# Replacements in a nanobody against the HAD-like hydrolase P8B7.31

Target, the HAD-like hydrolase superfamily protein P8B7.31 from Schizosaccharomyces pombe: MVKNIEFPKCVVFDLDYTLWPLWIDTHVTAPFKPSKNDPGVLIDKYGTEICFYSDITGILQELRNQKVTLCVASRTCAPKYAKQALNLMKVPIDGSLKPAIEFFTYVKAWPGSKMDHFKEIHNESGIDYREMVFFDDESRNREVERLGVTFLEKIKKNSLNILSFLKNHMHG

Starting binder, a nanobody (VHH) of 116 residues: QLQLVESGGGLVQAGGSLRLSCTASGSVYAMGWFRQGPGKEREFVAYISRIDGDTYYADSVKGRFTISRDNAKNTLYLQMNSLKSEDTAVYYCAAKSRRSGYLDVWGKGTRVTVSS

The two are predicted to dock like this:
């Protein structure tokens, strides 16, 4: 009998400089609209593009296929615009174009320590903190390790291959 | 420097209401309400975005508390209804004084005590 590779029960993502290379509350100006050429790319009021890093959609699809609960924990000052962007971006999910927000079971966004974001995810999902992996580009958010969450820092300048890291961790 | 002054705290019976105010002395990029109960860590209560107008509430206060702001007065409000003993805390207003970074300015707090 072949044993299944164990993925974490829950993966939580920061938004800014983790899923997309910008600060949604600073670098872009609503309204947003889909690009005519690519439904996964948004254009802001002044023509600035909003899209995921190139490997993100594939990572989210693979984690979803492995039945991982996906969440967002963001300190953005513009939570409505963050959610609007995720809702307007159309990406392949389960074989059809759907709003990217549909990847995520919980989207927690407000300024301040992410300890509160994780407490809400835990309380609403019932998932043990030790079953959660958190990707964030800022080391100061490592404080969530106090809850038992595994923190993995994403370096801004280079796209960390999140899926390759998880696969290597699962094989070792 | 930017200062935040809370007011409106006091003693109230369970089931009662209070309205907290927080006035900022200058421009802010974000403001929200936090609280610290006896023997507990400071926790998030409510946030209203100046950028997009959306509101967020901690699960423990949803449906009972309402956050609002008056931009002309540079004032943030928290209407607290159906108060419970668990709401007893020092309530803090917090603000972000710079476009990027953390909430870096905190008021002294205003005490709310909910008696049975």
């Amino acid at each position: 009998m072949v044993k299944n590779i164990e993925f974490p029960k829950c993966v939580v993502f920061d938004l800014d400089y983790t899923l997309w290379p910008l600060w949604i509350d600073t670098h872009v100006t609503a309204p947003f609209k889909p690009s005519k050429n690519d439904p996964g790319v948004l254009i802001d009021k002044y023509g600035t593009e909003i899209c995921f890093y190139s490997d993100i959609t594939g990572i989210l699809q693979e984690l979803r296929n492995q039945k991982v609960t996906l969440c967002v924990a963001s300190r953005t000052c513009a939570p409505k615009y963050a959610k609007q962007a995720l809702n307007l971006m159309k990406v392949p999910i389960d074989g059809s174009l759907k709003p990217a927000i549909e990847f995520f079971t919980y989207v927690k966004a407000w300024p301040g320590s992410k300890m509160d974001h994780f407490k809400e995810i835990h309380n609403e999902s019932g998932i043990d903190y030790r079953e959660m992996v958190f990707f964030d580009d800022e080391s100061r958010n490592r404080e969530v390790e106090r809850l038992g969450v595994t923190f993995l820092e994403k370096i801004k300048k280079n796209s960390l291959n999140i899926l390759s890291f998880l696969k290597n961790h699962m094989h070792g | 420097q930017l200062q935040l002054v809370e007011s409106g705290g006091g003693l109230v019976q369970a089931g009662g209401s209070l309205r907290l105010s927080c006035t900022a002395s200058g421009s802010v990029y974000a403001m929200g309400w936090f609280r610290q109960g006896p023997g507990k860590e400071r926790e998030f209560v409510a946030y209203i975005s100046r950028i997009d107008g959306d509101t967020y509430y901690a699960d423990s206060v949803k449906g009972r508390f309402t956050i609002s702001r008056d931009n002309a007065k540079n004032t943030l409000y928290l209407q607290m209804n159906s108060l419970k003993s668990e709401d007893t805390a020092v309530y803090y207003c917090a603000a972000k004084s710079r476009r990027s970074g953390y909430l870096d300015v905190w008021g002294k707090g205003t005490r709310v005590t909910v008696s049975s």

The site on the target lay largely in loops, including D16, W23, D25, T26, R75 to A78, P111, G112 and E138. A strand supplied W110, and helices supplied P79 to Y81 and the charged D116, E120, R140, E143 and R146.

All structures and effects on binding were computed predictions, not measurements. Residues are numbered sequentially along each chain, not by an antibody scheme. The starting binder had no reliable placement on the target.

## Design 1: Y29L

Y29L, in the binder's CDR1 loop, decreased predicted affinity relative to the starting design. It exchanged an aromatic ring for a smaller aliphatic side chain. Neither version docked convincingly, so no contacts could explain the difference, and the starting design was kept.

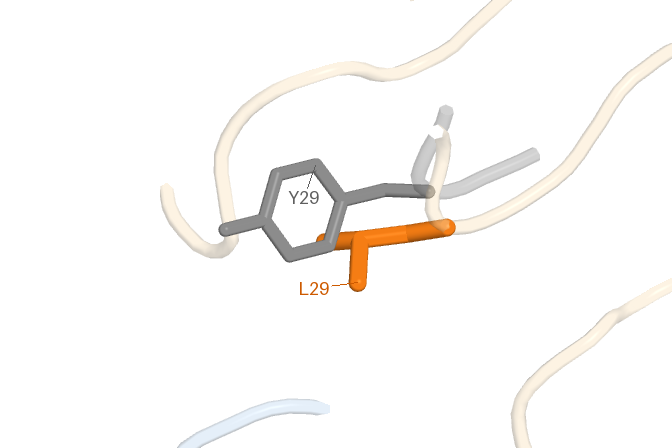
Close-up of binder Y29L, with no target residue near enough to draw; close-ups show the old side chain in gray, the new one in orange and target residues in blue. Each close-up shows one of several predicted models, with close polar atoms joined by dashes; a bond that most other predictions lack is treated as absent in the text.

## Design 2: Y47F

The model suggested that Y47F, at the start of CDR2, left affinity far higher than before. The binder now took a well-defined pose, with F47 against target C77 and P111. Only a hydroxyl had been removed, so that polar group had probably been crowded, or costly to bury, on this nonpolar patch. This became the best design so far, and F47 was carried forward.

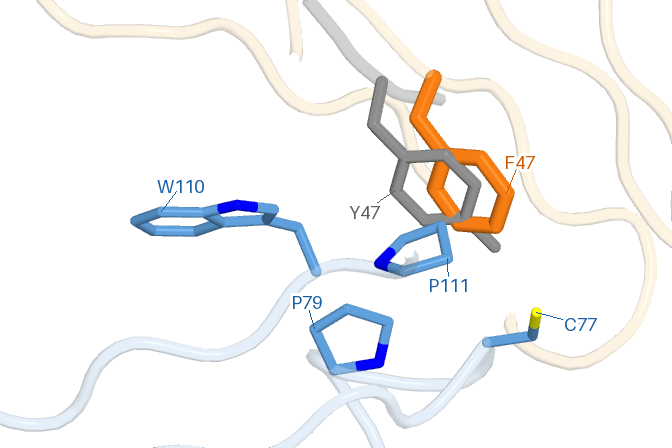
Binder Y47F with target C77, P79, W110 and P111.

## Design 3: A30M and L103E

By the model's reckoning, the variant with A30M in CDR1 and L103E in CDR3 was a far weaker binder than the best design so far. Binder A30 had rested on target C77, and binder L103 on target P111; afterwards the pose was uncertain. Extra bulk at 30 or a charge on the nonpolar patch could each have been responsible. Neither replacement was kept.

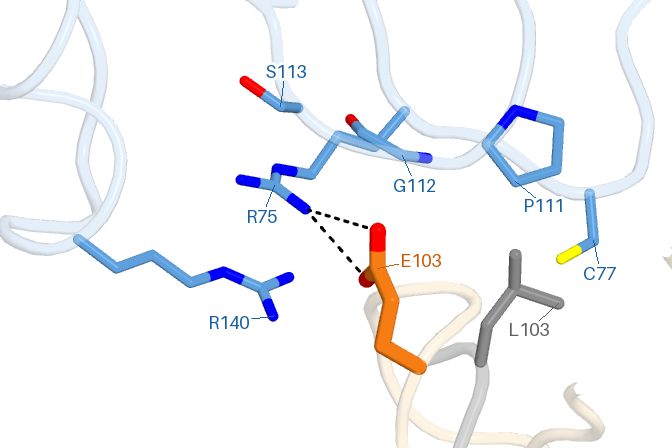
Binder L103E with target R75, C77, P111, G112, S113 and R140.

## Design 4: R99S

For R99S, in CDR3, the model returned impaired binding. The arginine side chain had lain against target T26 and hydrogen bonded to the backbone of target T26 and V28. Serine kept only the bond from its own backbone to T26, presumably being too short for the rest. Binder Y102 also lost its hydrogen bond to target E138. R99 stayed.

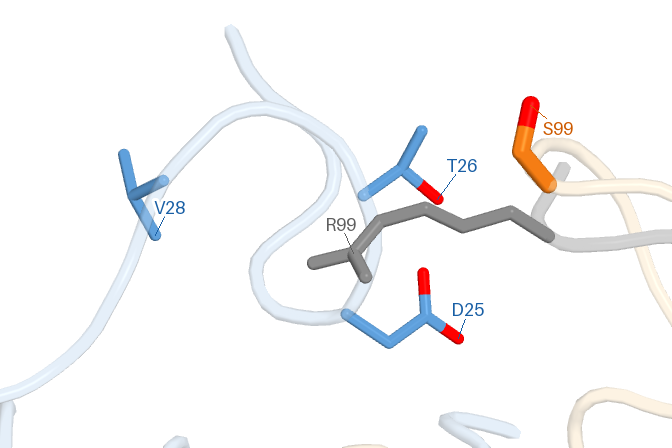
Binder R99S with target D25, T26 and V28.

## Design 5: D52E

With D52E in CDR2, computed affinity fell below that of the best design so far. The aspartate had nestled against target A78, K80 and Y81, accepting a hydrogen bond from the K80 backbone at the start of a helix. Glutamate kept these contacts and added target P79 and the Y81 backbone, while salt bridges formed elsewhere.

However, binder I51 lost its contact with target A78 and its backbone hydrogen bond to target Y81. The longer side chain may have displaced its neighbor, though the contacts did not clearly explain the decline. D52 was retained.

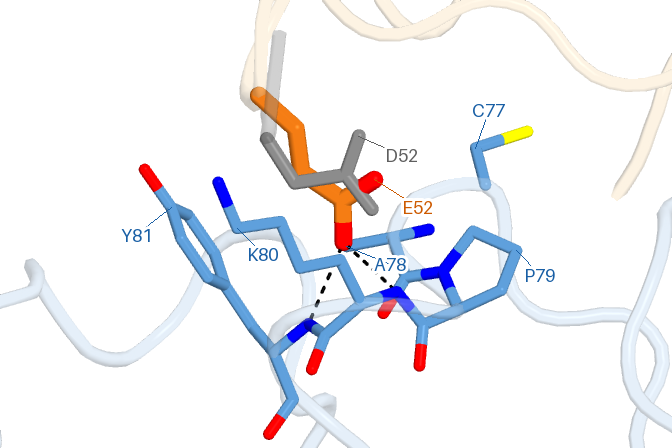
Binder D52E with target C77 through Y81.

## Design 6: A30I

The model put affinity far lower after A30I. Alanine's methyl group had touched target C77, whereas the isoleucine variant could not be placed reliably. Together with the earlier methionine variant, this single replacement suggested that position 30 had little room for a larger side chain, even a hydrophobic one. Alanine stayed.

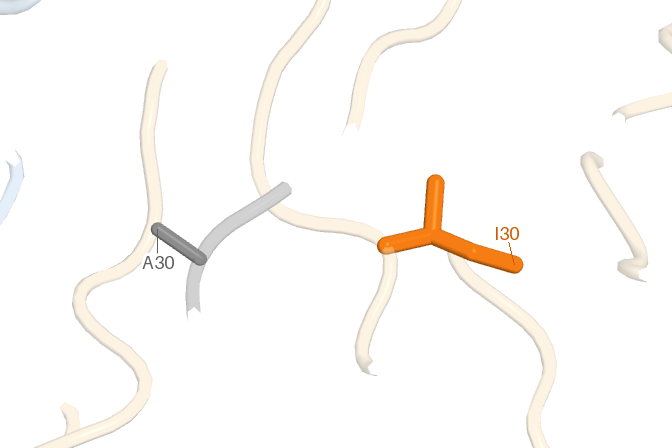
Binder A30I, with the old binder overlaid on the new pose and no target residue near enough to draw.

## Design 7: G101S

As modelled, the CDR3 variant G101S was about as good a binder as the best design so far. Glycine had made no consistent contact. Serine grazed target W23, and binder Y102 also came to lie against that ring. A small side chain seemed to fit without adding much, and it was not adopted.

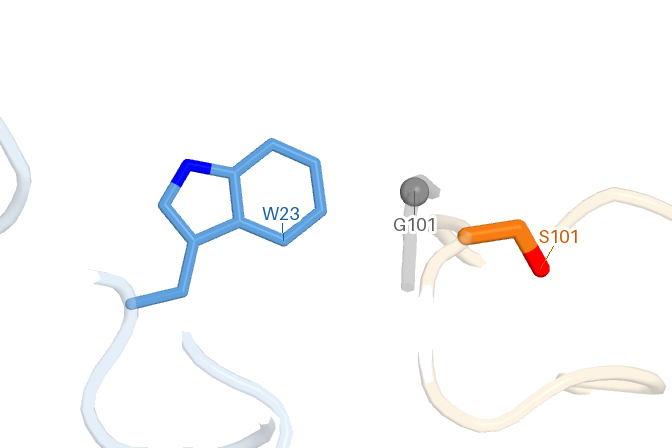
Binder G101S with target W23.

## Design 8: I51H and D54E

The prediction for I51H with D54E, both in CDR2, was impaired binding. Isoleucine had contacted target D25, A78 and Y81, and its backbone had hydrogen bonded to Y81. Histidine engaged only target D25, including a bond to its backbone. Binder E54 stayed against target K80 and added a salt bridge with it, while binder K96 left target C77 and paired with target D25.

The new polar contacts may not have repaid the lost packing, but the two replacements could not be judged separately. Both were dropped.

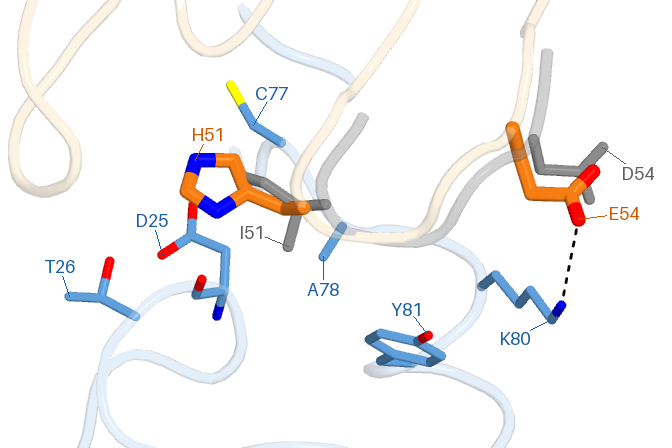
Binder I51H and D54E with target D25, T26, C77, A78, K80 and Y81.

## Design 9: K96N and L103F

K96N and L103F, near opposite ends of CDR3, sharply decreased predicted affinity. The lysine had lain on target C77 and the leucine on target P111, and the variant had no dependable pose. Asparagine lacks lysine's long aliphatic stem and charge, and phenylalanine is bulkier than leucine, so either could have spoiled the fit. Neither was carried forward.

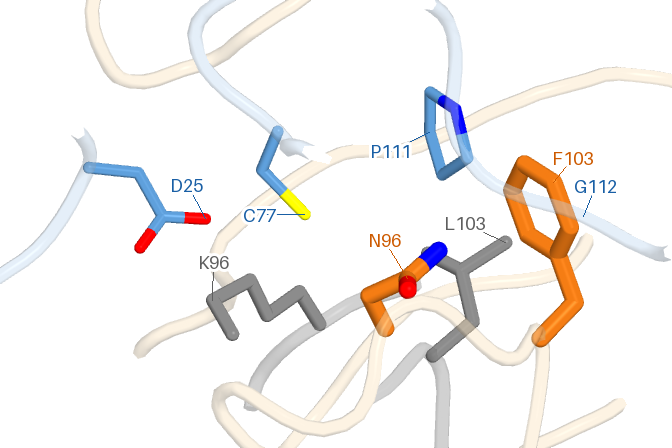
Binder K96N and L103F with target D25, C77, P111 and G112.

## Design 10: D52W and Y56W

The model suggested that D52W with Y56W, in and just after the CDR2 loop, left affinity far lower than before. Both original side chains had hydrogen bonded to the backbone of target K80, and binder Y56 had also covered target P79. No trustworthy pose remained. Two bulky indoles probably could not reproduce that close polar fit, although their separate effects were unknown. The pair was discarded.

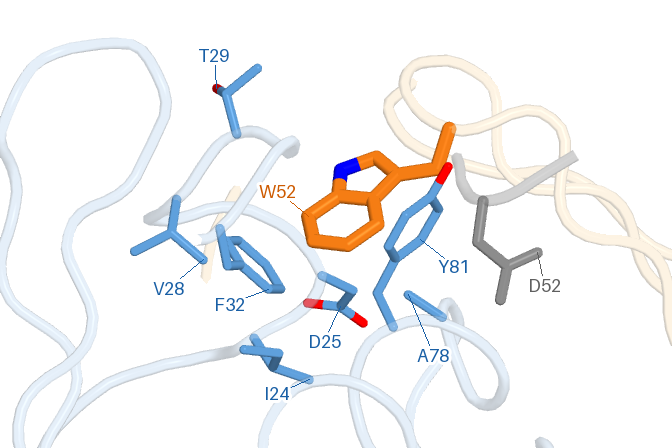
Binder D52W with target I24, D25, V28, T29, F32, A78 and Y81.

## Design 11: S100M

By the model's estimate, S100M in CDR3 bound about as well as the best design so far. Serine had touched target W23, and methionine extended to target T26 and H27 as well. Binder Y102 meanwhile lost its hydrogen bond to target E138, which may have offset the wider packing. S100 stayed.

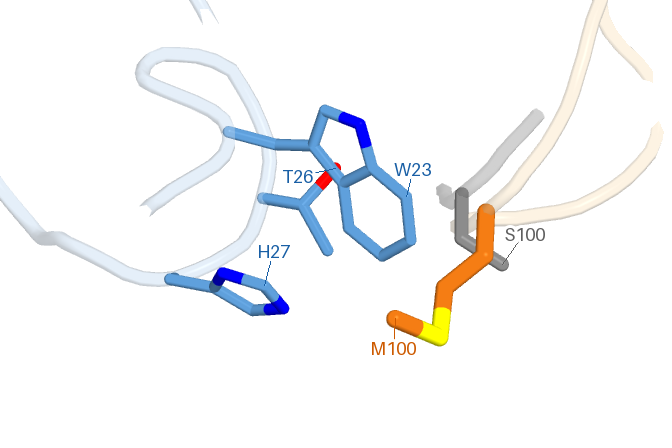
Binder S100M with target W23, T26 and H27.

## Design 12: F47Y and S100G

For F47Y with S100G, the model returned severely impaired binding. Binder F47 had sat on target C77 and P111, and binder S100 on target W23; the variant had no settled placement. The restored hydroxyl was the likely cause, given the Y47F result, though glycine may also have loosened CDR3. Neither replacement was kept.

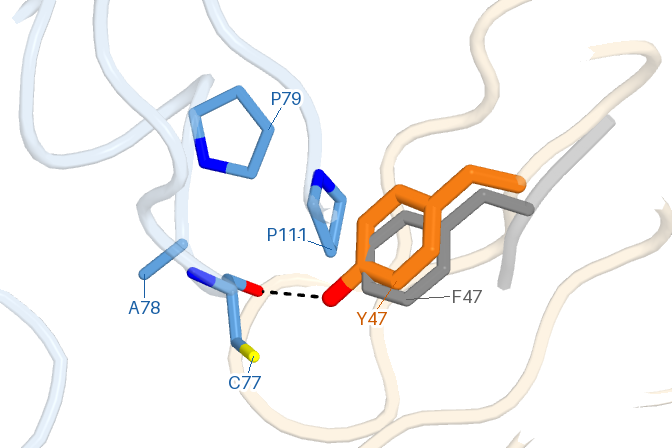
Binder F47Y with target C77, A78, P79 and P111.

## Design 13: K96D and Y102W

With K96D and Y102W in CDR3, computed affinity decreased relative to the best design so far. Binder position 96 still touched target C77. Tyrosine had contacted target E138 and R140 and hydrogen bonded to E138, whereas tryptophan lay against target R75, R140 and N141 without that bond.

The pose shifted, and binder E41 traded its salt bridge with target R146 for one with target K119. The lost hydrogen bond or a new negative charge near target D25 might have been the cost. Both replacements were dropped.

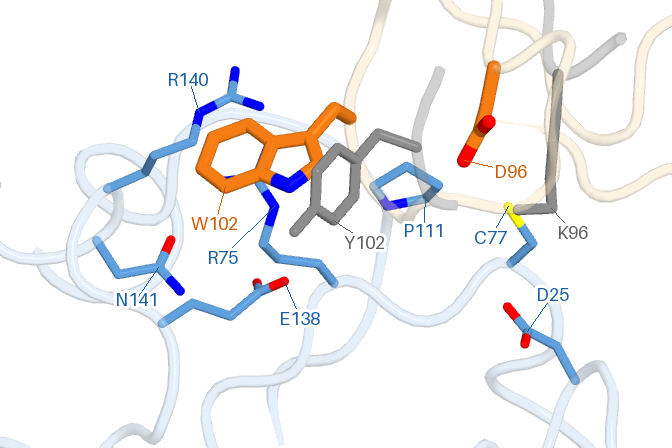
Binder K96D and Y102W with target D25, R75, C77, P111, E138, R140 and N141.

## Design 14: I51W

The model indicated far lower affinity after I51W. Isoleucine had fitted among target D25, A78 and Y81, but with tryptophan the binder no longer docked convincingly. As with histidine earlier, a flat ring seemed a poor substitute for a compact branched side chain. I51 was retained.

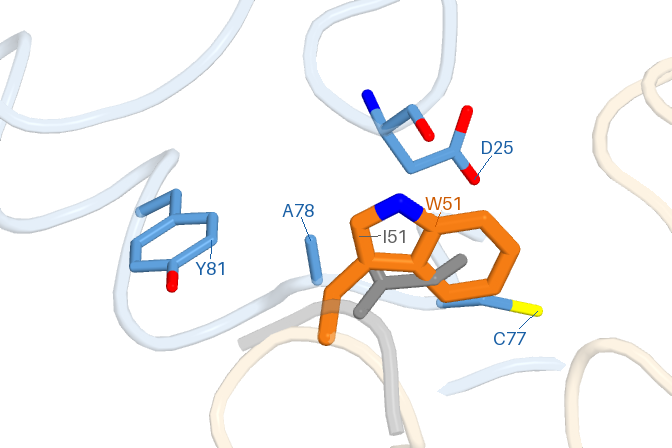
Binder I51W with target D25, C77, A78 and Y81.

## Design 15: S49Q

The CDR2 variant S49Q was predicted to be a far weaker binder than the best design so far. The serine hydroxyl had hydrogen bonded to the backbone of target C77. Glutamine lost this bond and lay on target Y81, and binder I51 came away from target D25 and A78. Despite new contacts elsewhere, the longer side chain probably disturbed the close seating of CDR2. S49 stayed.

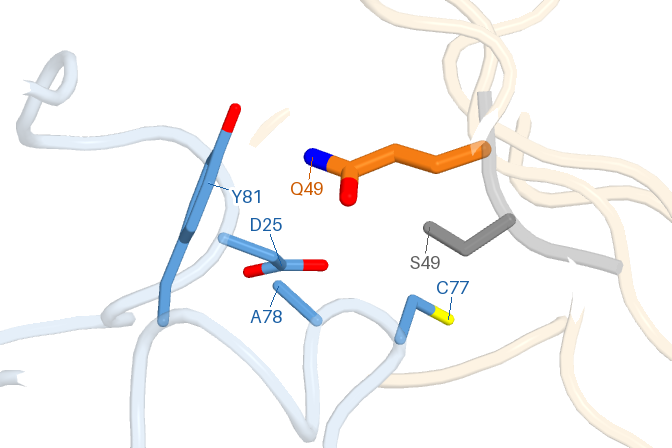
Binder S49Q with target D25, C77, A78 and Y81.

## Design 16: F47Y and R99S

The computed result for F47Y with R99S was greatly impaired binding. Binder F47 had covered target C77 and P111, and binder R99 had bonded to target T26 and V28; now the pose was unresolved. R99S alone had preserved a pose, which again pointed to the tyrosine hydroxyl as the main problem. The pair was discarded.

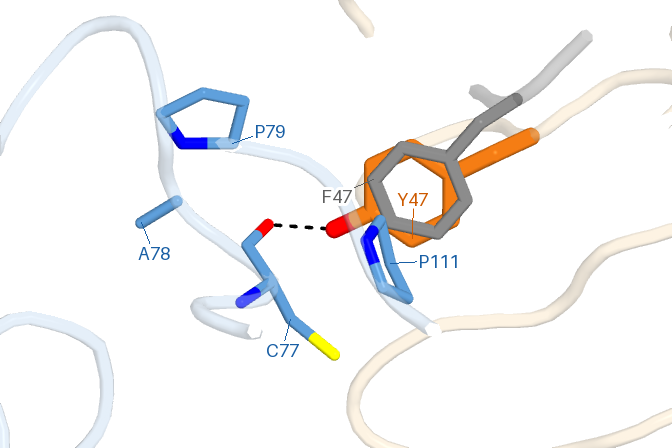
Binder F47Y with target C77, A78, P79 and P111.

## Design 17: Y29L

Y29L, this time made alongside F47, increased predicted affinity relative to the best design so far. Neither tyrosine nor leucine touched the target consistently, so contacts did not explain the gain. The same replacement had been unfavorable in the starting binder, suggesting that a result obtained without a defined pose may not carry over. The binder with L29 and F47 became the best design so far.

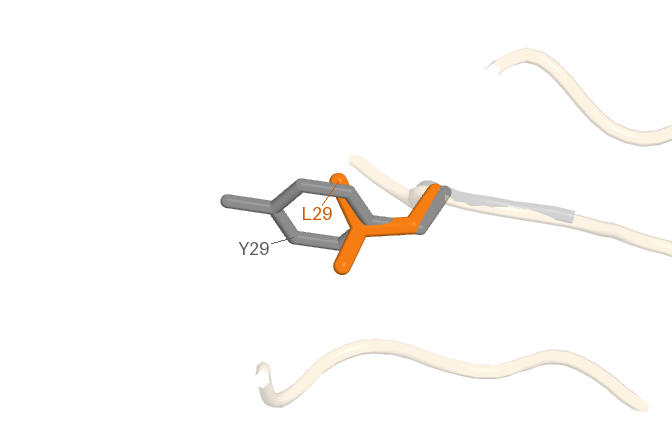
Binder Y29L, with no target residue near enough to draw.

## Design 18: Y56K and G101P

The model suggested that Y56K with G101P left affinity higher than before. Tyrosine had contacted target P79 and the K80 backbone, whereas lysine lay along target W110 and formed a salt bridge with target E120. Its aliphatic stem and charged tip plausibly suited that aromatic and acidic pair. Proline settled against target W23, which glycine had only brushed, and may have stiffened CDR3.

Binder D52 also gained a hydrogen bond to the backbone of target Y81, while binder F44 lost its backbone bond to target D116. Neither replacement could be credited alone, and both were carried forward.

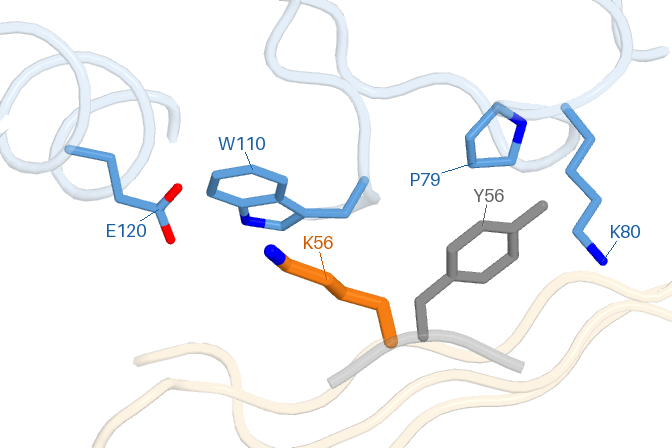
Binder Y56K with target P79, K80, W110 and E120.

## Design 19: D52V

By the model's reckoning, D52V made a far weaker binder than the best design so far. Aspartate had contacted target A78, K80 and Y81 and hydrogen bonded to the backbone of the latter two. Valine made only a bond from its own backbone to target K80, and binder S49 lost its bond to target C77. A nonpolar side chain cannot accept hydrogen bonds from a helix's exposed amides, which probably accounted for the loss. D52 stayed.

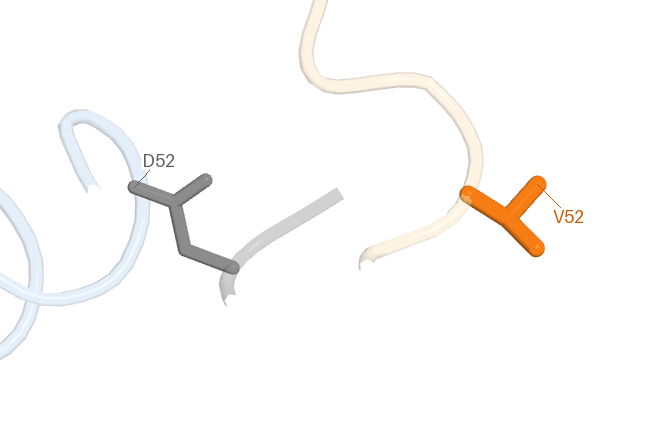
Binder D52V, with the old binder overlaid on the new pose and no target residue near enough to draw.

## The resulting binder and what the predictions favored

The best design overall carried Y29L, Y47F, Y56K and G101P. It had a confidently modelled interface and was predicted to bind far better than the start.

Final sequence: QLQLVESGGGLVQAGGSLRLSCTASGSVLAMGWFRQGPGKEREFVAFISRIDGDTKYADSVKGRFTISRDNAKNTLYLQMNSLKSEDTAVYYCAAKSRRSPYLDVWGKGTRVTVSS

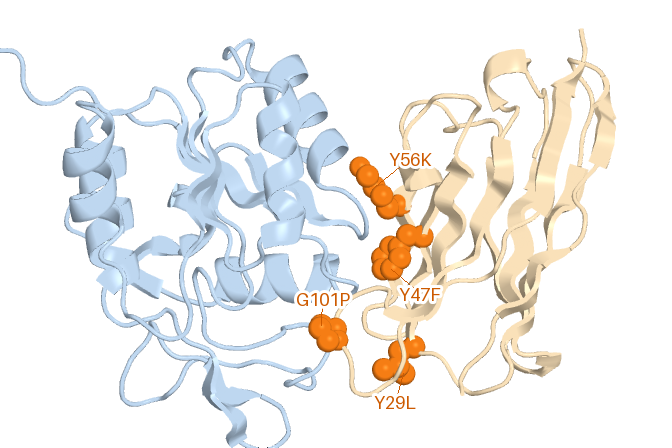
The whole final complex, with the target in pale blue, the binder in pale orange and side chains that differ from the start as orange spheres.

The predictions favored a close, nonpolar fit over target C77 and P111, supplied by binder A30, F34, F47 and L103. The clearest preferences were phenylalanine over tyrosine at 47 and a small side chain at 30. Along target C77 to Y81, they favored short hydrogen-bonding groups, binder S49 and D52, with the aliphatic I51 between them.

Around that core, the predictions favored binder K56 by target W110 and E120 together with binder P101 on target W23, as well as arginine over serine at binder 99. Binder K96, Y102 and L103 contacted the target but were changed only in pairs, so their individual needs were less certain. Leucine at binder 29 helped once F47 was present, without steady contact.

The changes to avoid, on these predictions, were a hydroxyl on the ring at binder 47, added bulk at 30, 49 or 51, and a longer or nonpolar side chain at 52. Extra salt bridges did not improve predicted binding in designs that also disturbed the central fit.